Researcher: A tyrosine on one helix sits at the heart of this site, near several positively charged side chains. The target is a TetR family transcriptional regulator from Enterobacteriaceae, and the binder is a nanobody, numbered sequentially along its chain.

Target: MSDTTPKRKNDPEGLKKRILAGALQTFAEYGMQGARMEQIAELAQTTKRIVVYHFINKEKLYIEVLEQVYQAIR

Starting design: QVQLVETGGGSVQAGDSLTLSCAASERIFGLIAMGWYRQVPGKEREPVAALLVSDGRTNYADSVEGRFTISRDNAKNTMYLRMSSLKPEDTAVYYCAADRISDDGVETYYWGQGTQVTVSS

Modelled complex:
């Protein structure tokens, strides 16, 4: 009898989407100045290090979120 | 046990170029990302450049974009940061980092010891 343990998969596109969603929520609640990368990482179920690999810093992430919001309302 | 070792640091003049190397002591299986950070005394370590292994995508801090290039050589287990048009503001200790996921899903990361880059005007 074997147990199947879930493994974390390397899904960079899915992870990128979760990071953007967590960022949108965080920026909406705290604004750019109040938002913290650690909070965004937590919402995306990842680490700050991984968020940095995808977006480098909060400023670049904010720009990407704004672009997505702009595209969604057109 | 994987260790990352930075080399290539040194003292140069503004406008010069340097290439930093980050050698892993052995191949890193499950590698997902690599990057370079830098730290000026009294400040937090800040990200400079990142590379995602899955698709080769790179990201750079605005302050270095267009001047720095991250790359890797899988055959040598080595990552590079090519730095051109160096400015005094680029003076810092530079650290490489790598993140991996094991077969059982455990994430592990590594840091190098750092290499000093000093840019004089």
């Amino acid at each position: 009898m074997s147990d199947t343990t879930p493994k974390r998969k390397n899904d960079p596109e899915g992870l990128k989407k979760r990071i953007l969603a967590g960022a949108l929520q965080t920026f909406a609640e705290y604004g750019m100045q109040g938002a913290r990368m650690e909070q965004i990482a937590e919402l995306a179920q990842t680490t700050k290090r991984i968020v940095v690999y995808h977006f480098i810093n909060k400023e670049k992430l904010y720009i990407e979120v704004l672009e997505q919001v702009y595209q969604a309302i057109r | 046990q994987v260790q990352l070792v930075e080399t290539g640091g040194g003292s140069v003049q503004a406008g010069d170029s340097l290439t930093l190397s980050c050698a892993a002591s052995e191949r890193i299986f499950g590698l997902i990302a690599m990057g370079w950070y830098r730290q000026v005394p009294g400040k937090e370590r800040e990200p400079v450049a990142a590379l995602l292994v899955s698709d080769g995508r790179t990201n750079y801090a605005d302050s270095v974009e267009g001047r720095f290039t991250i790359s890797r050589d899988n055959a040598k287990n080595t990552m590079y940061l090519r730095m051109s048009s160096l400015k005094p503001e680029d003076t810092a200790v530079y650290y490489c980092a790598a993140d991996r996921i094991s077969d059982d899903g455990v994430e592990t990361y590594y840091w190098g010891q750092g290499t000093q880059v000093t840019v004089s005007s």

Modeller: Every binding verdict here is computed from structures that are themselves predicted, not measured. The starting design, our first lead, surrounds target Tyr53 with its three binding loops, CDR1 to CDR3, while its framework meets target Val52, Ile56 and Lys60.

Researcher: Take A33V with D103N. In CDR1, Ala33 rests against target Tyr53; Asp103 in CDR3 has no steady partner. How does this candidate fare against the current lead?

Modeller: It is predicted to fare far worse, with no reliable bound arrangement. Branched valine may crowd the tyrosine, though either mutation could be responsible.

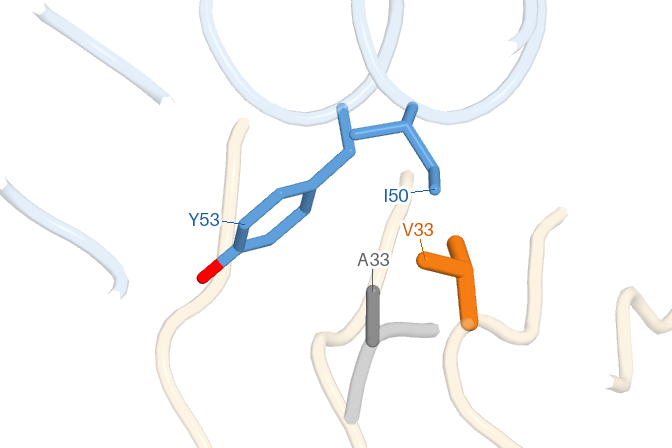
A33V beside Ile50 and Tyr53, with the old side chain gray, the new one orange and target residues blue. Only one of the repeated predictions is pictured each time, with dashes for its possible hydrogen bonds; only those that persist from model to model count as bonds in the text.

Researcher: In CDR3, Asp99 forms a salt bridge with target Arg49, lies against Ile50 and Tyr53, and hydrogen-bonds to that tyrosine. Binder Asp104 grazes target Lys7. Is binding better after D99N with D104E, or not?

Modeller: Not. It's predicted to be far worse, and no convincing complex emerges. Losing the charge that pairs with Arg49 is the likelier cause, though the mutations aren't separated.

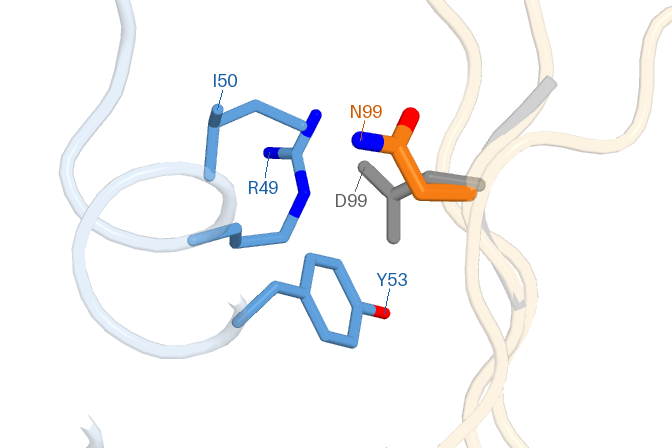
D99N overlaid on the earlier pose, with target Arg49, Ile50 and Tyr53.

Researcher: Leu52 in CDR2 presses against target Tyr53 and His54, while Ile101 in CDR3 makes no lasting contact. L52Y with I101V: keep or toss?

Modeller: Toss; predicted binding worsens sharply, and the binder's placement becomes uncertain. An aromatic ring may be too large for the leucine's space, though I101V could contribute.

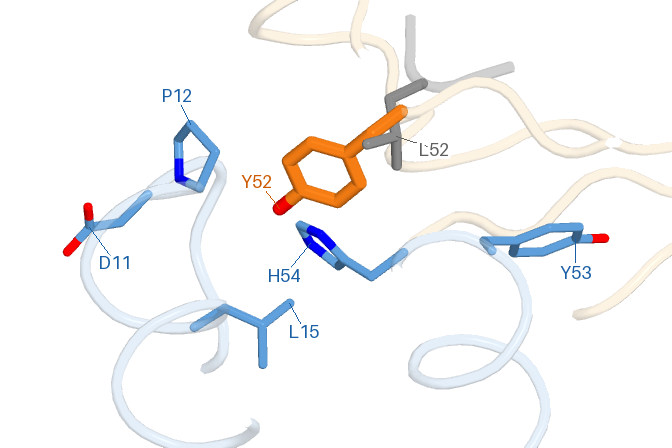
L52Y near target Pro12, Tyr53 and His54.

Researcher: Starting from the same leucine and isoleucine, what is the expected outcome of L52V with I101F?

Modeller: Probably improved binding, so this becomes the current lead. The new valine retains target His54, and the phenylalanine brushes target Lys9. Binder Arg57 gains a salt bridge to target Glu64, while binder Glu107 trades its bridge to Arg8 for contact with Thr47. A smaller residue may fit better beside His54, but neither mutation earns sole credit.

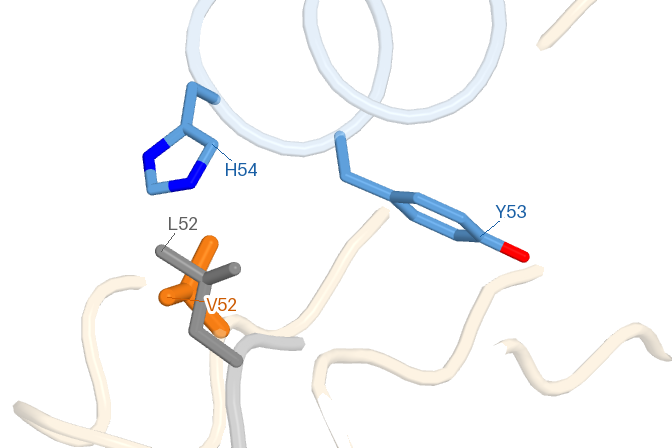
L52V beside target Tyr53 and His54.

Researcher: Tyr109 in CDR3 lies against target Arg49. Does Y109R show enhanced affinity over the current lead?

Modeller: No, predicted affinity is greatly diminished, with no dependable pose. An aromatic ring suits arginine's flat, positive group, whereas a second arginine probably repels it.

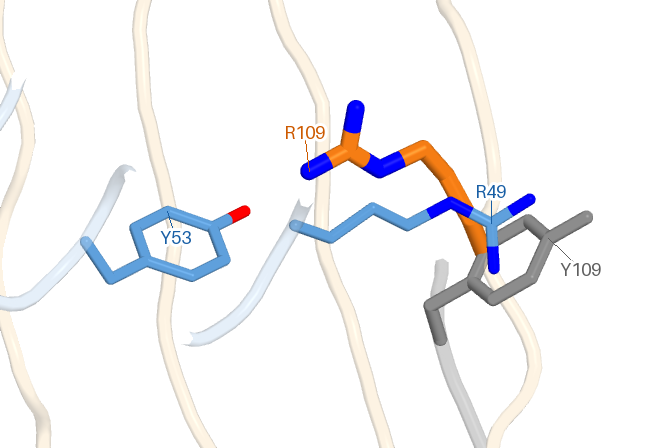
Y109R with target Arg49 and Tyr53.

Researcher: Ser54 in CDR2 touches target Pro12. How does S54N fare?

Modeller: About equally in the prediction, so serine stays. Asparagine still touches Pro12. Binder Tyr37 and Phe101 pick up target Val52 and Asn10 respectively, but the bridge to target Glu64 goes, perhaps cancelling those gains.

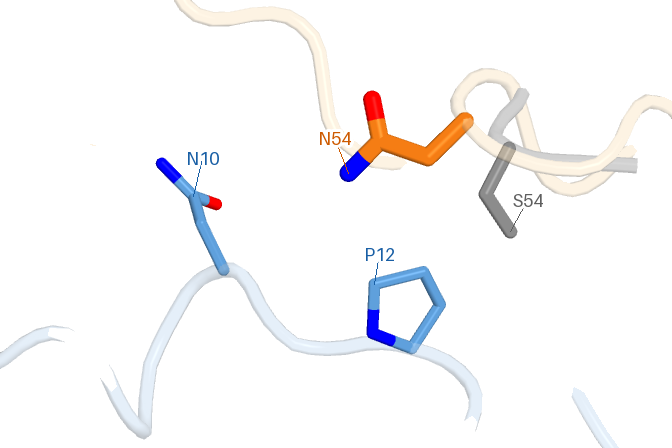
S54N near target Asn10 and Pro12.

Researcher: S54G removes that serine side chain from target Pro12, and A97N replaces a CDR3 alanine that just reaches target Arg49 and Tyr53. Is binding better after both?

Modeller: Better, yes, as modelled, and both carry forward. Glycine makes no steady contact, but Asn97 nestles against Tyr53 and hydrogen-bonds to it. The backbone of binder Asp99 also bonds to Tyr53, and binder Phe101 meets Asn10, although contacts with target Thr47 and Glu64 lapse. Extra bonding to the tyrosine may help, but the glycine could matter too.

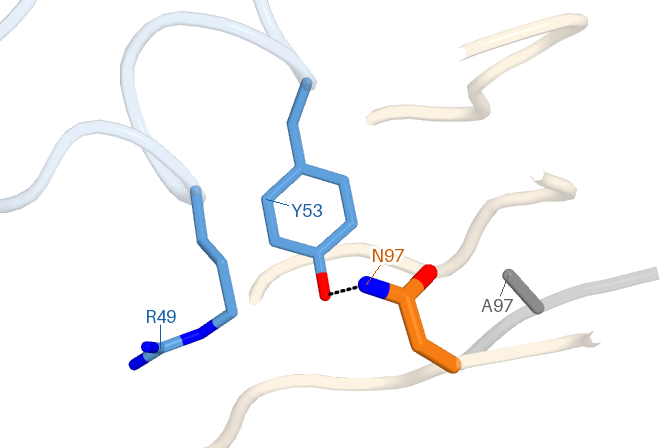
A97N beside target Arg49 and Tyr53.

Researcher: Binder Asp99 still pairs with target Arg49, touches Ile50 and bonds to Tyr53. D99R: keep or toss?

Modeller: Toss; computed binding worsens drastically, leaving no credible docking. The swap probably turns attraction to Arg49 into repulsion, while forcing in a longer side chain.

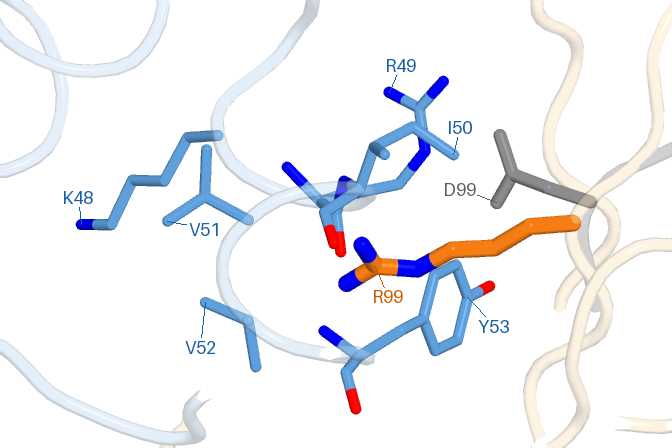
D99R overlaid on the earlier pose, near target Arg49, Ile50 and Tyr53.

Researcher: Ile32 in CDR1 now only grazes target Ile50. Asn59 in CDR2 hydrogen-bonds to the target backbone at Tyr53 and His54 and leans on Ile56. What is expected of I32V with N59S?

Modeller: Probably much diminished binding. Valine skims target Asn10 and Ile50. Serine keeps His54 and Ile56 but misses Tyr53, and binder Asp99 also loses its hydrogen bonds to that tyrosine. Those losses plausibly outweigh new packing on target Lys16 and Ile50, though neither mutation is isolated.

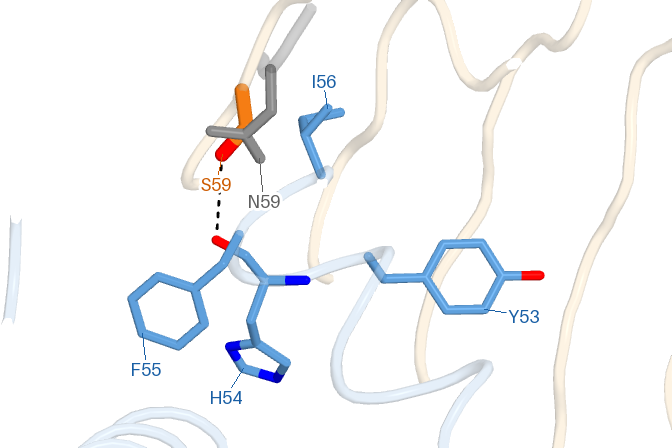
N59S alongside target Tyr53, His54 and Ile56.

Researcher: Met34 in CDR1 lightly contacts target Tyr53, and binder Tyr109 still covers Arg49. Does M34L with Y109E enhance affinity?

Modeller: No, modelled affinity falls steeply, and no settled pose appears. Glutamate might seem a natural partner for arginine, but together with Y109R this suggests that the ring matters. M34L may share the blame.

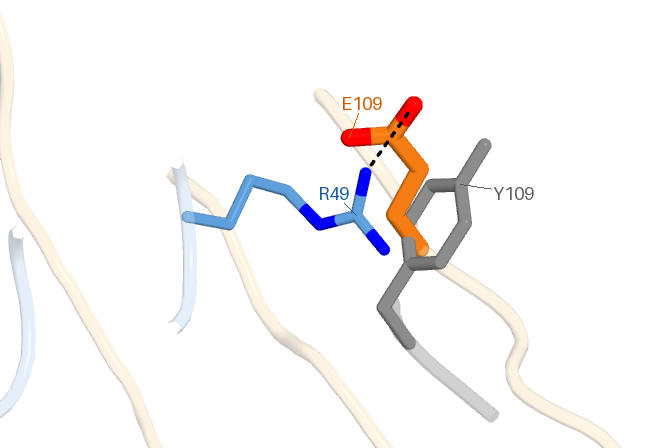
Y109E next to target Arg49.

Researcher: Binder Asn97 both touches and hydrogen-bonds to target Tyr53. How does N97S fare against the current lead?

Modeller: It is predicted to fare better and takes over as lead. Serine keeps the hydrogen bond with less bulk, which may let CDR3 settle. Binder Phe101 now meets target Arg8, Gly105 bonds backbone to backbone with that arginine, and Glu107 bonds to target Thr47. Tyr53 does lose its contact with binder Val52 and its bond to the Asp99 backbone.

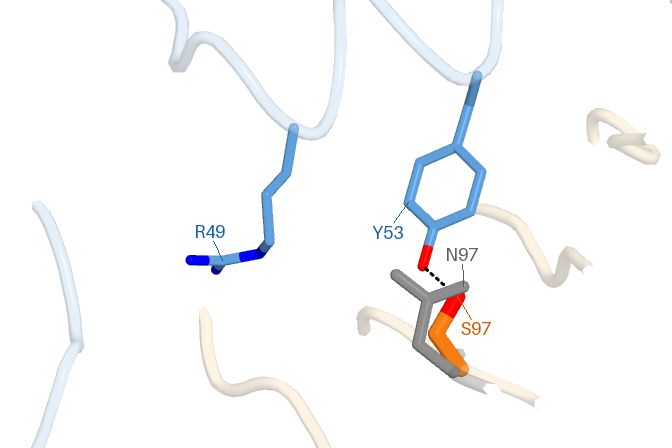
N97S with target Arg49 and Tyr53.

Researcher: In CDR3, Gly105 has that backbone bond to target Arg8, while Thr108 has no regular partner. Is binding better after G105W with T108I?

Modeller: No, it's expected to be far worse. Tryptophan lies against target Pro6 and Lys9, but the backbone bond goes, and binder Phe101 and Asp99 slip off Arg8 and Ile50 respectively. One or both mutations may reshape the loop.

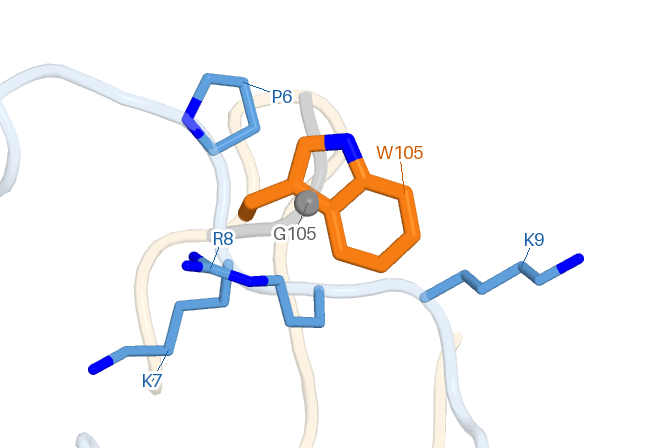
G105W near target Pro6, Lys7, Arg8 and Lys9.

Researcher: D99W puts a large ring where the binder's aspartate engages target Arg49, Ile50 and Tyr53. Keep or toss?

Modeller: Toss; predicted binding worsens greatly, without a trustworthy pose. Every replacement tried here removes the negative charge, suggesting that the position needs a compact acid.

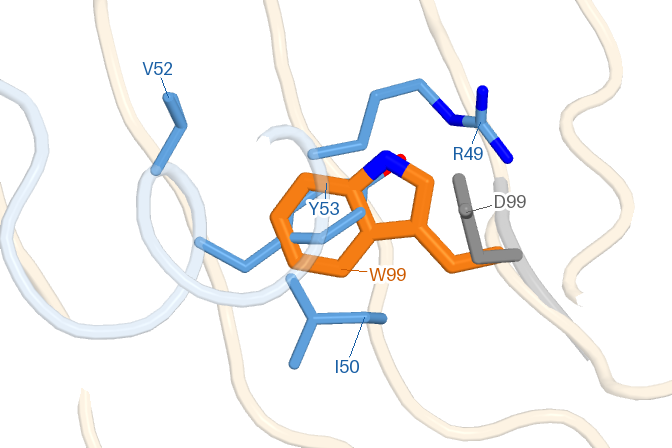
D99W overlaid on the earlier pose, among target Arg49, Ile50, Val52 and Tyr53.

Researcher: Gly35 in CDR1 just reaches target Tyr53, and binder Thr108 remains unengaged. What is the expected outcome of G35A with T108A?

Modeller: Probably far weaker binding. Binder Ala35 and Val52 now press on Tyr53, but Arg57 loses a hydrogen bond to target His54, and Phe101 leaves target Arg8 and Asn10. Even an added methyl may shift the fit around the tyrosine, though T108A can't be excluded.

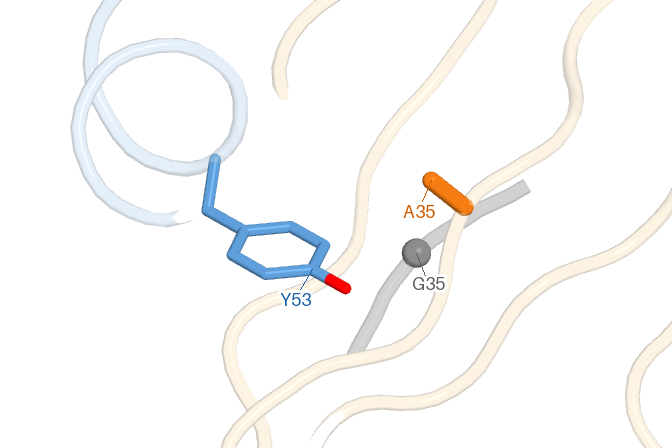
G35A beside target Tyr53.

Researcher: Binder Phe101 lies along the target loop at Arg8, Lys9 and Asn10. Does F101Y show enhanced affinity?

Modeller: Yes, enhanced in the prediction, making it the current lead. Tyrosine keeps those contacts, and the backbone of binder Leu31 gains a hydrogen bond to Asn10, although Gly105 loses its bond to Arg8. A hydroxyl-bearing ring may better suit this polar stretch.

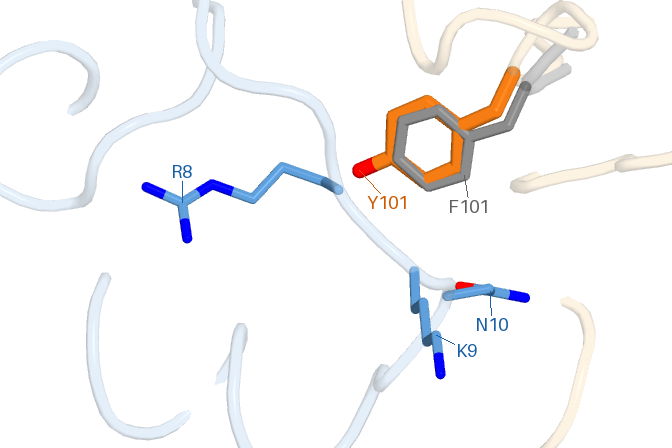
F101Y along target Arg8, Lys9 and Asn10.

Researcher: Leu31 in CDR1 has that bond to target Asn10, and Asp104 in CDR3 now has no stable contact. Before those, consider G35R with E107K: binder Gly35 grazes target Tyr53, while Glu107 bonds to target Thr47 and rests against it and Ile50. How does this pair fare?

Modeller: Far worse, by the prediction, with no well-defined complex. Arginine may not fit beside Tyr53, and both mutations add positive charge facing an already basic surface.

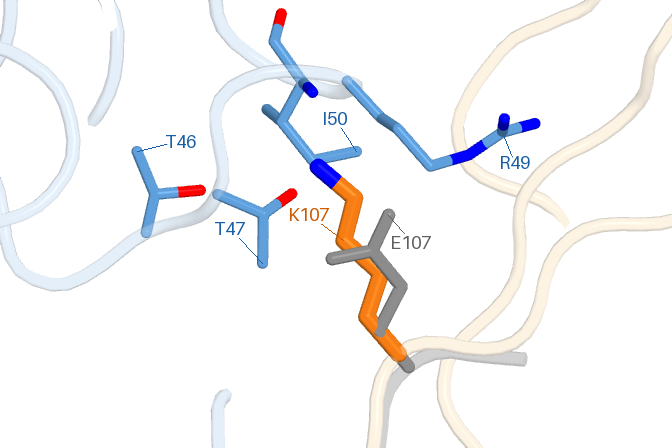
E107K overlaid on the earlier pose, near target Thr47, Arg49 and Ile50.

Researcher: L31S changes the binder leucine whose backbone holds target Asn10, and D104F changes the unpartnered aspartate. Is binding better after both, or not?

Modeller: Not. It's computed to be far worse. Neither new residue holds the target. Binder Asp55 leaves target Pro12, and Arg57 exchanges target Lys16 and His54 for Glu64. These changes lie in CDR2, so the effect may travel through loop shape, from either mutation.

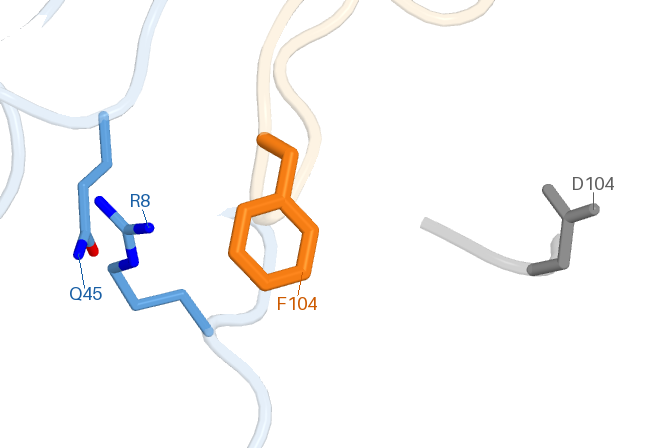
D104F with target Arg8 and Gln45, the old binder overlaid on the new pose.

Researcher: Binder Gly54 makes faint contact with target Pro12. G54Y: keep or toss?

Modeller: Toss; modelled binding worsens. Tyrosine sits against Pro12, but binder Asp55 loses that contact, Leu31 its bond to target Asn10, and Arg57 its packing on target Lys16. Since asparagine is tolerated here, the ring's greater bulk is probably the problem.

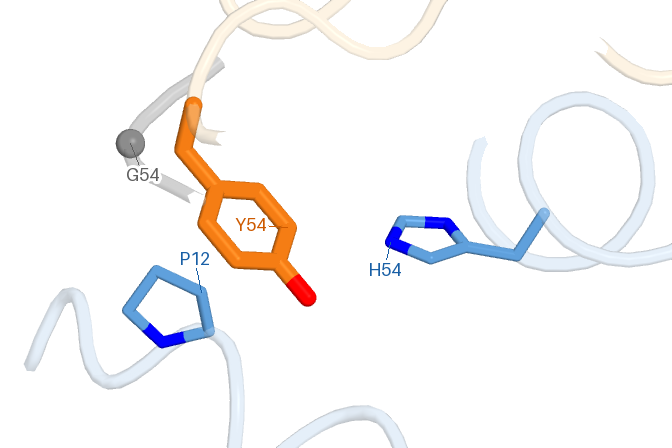
G54Y near target Pro12 and His54.

Researcher: The backbone of Ala98 in CDR3 hydrogen-bonds to target Tyr53. What is expected of A98I?

Modeller: Probably diminished binding, so alanine stays. Isoleucine only skims target Arg49 and Tyr53, and the backbone bond disappears, although binder Ser97 gains a bond to Arg49. Branching may push the backbone out of position.

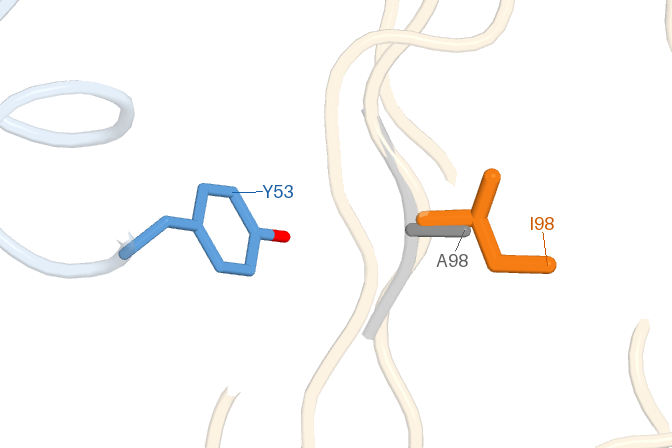
A98I beside target Tyr53.

Researcher: Which candidate comes out best overall?

Modeller: The one carrying L52V, S54G, A97S and I101Y relative to the start. It is predicted to bind far better than the starting design, with a confidently modelled interface.

Final design: QVQLVETGGGSVQAGDSLTLSCAASERIFGLIAMGWYRQVPGKEREPVAALVVGDGRTNYADSVEGRFTISRDNAKNTMYLRMSSLKPEDTAVYYCSADRYSDDGVETYYWGQGTQVTVSS

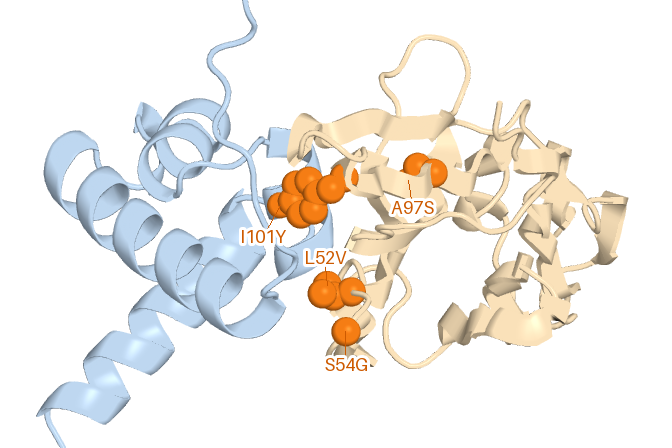
The final complex, with the target pale blue, the binder pale orange and side chains that differ from the start as orange spheres.

Researcher: So what does this target want from a binder?

Modeller: The predictions favor small binder residues around target Tyr53: Ala33, Gly35, Ala98 and a hydrogen-bonding Ser97. For target Arg49 they favor an acid, Asp99, together with a ring, Tyr109. Binder Tyr101 supplies a polar aromatic for the target loop from Arg8 to Asn10, and binder Glu107 a hydrogen-bonding acid for Thr47.

In CDR2 they favor compact Val52 against target His54, little bulk at position 54, and Asn59 to reach the target backbone. The framework acids Asp62 and Glu65 pair with target Lys60, though no candidate varies them.

They disfavor added positive charge near Arg49, crowding around Tyr53, and large side chains that gain a contact while dislodging others. The evidence is clearest at binder positions 54, 97, 98, 99, 101 and 109, where single mutations isolate the effect; the other preferences are more tentative.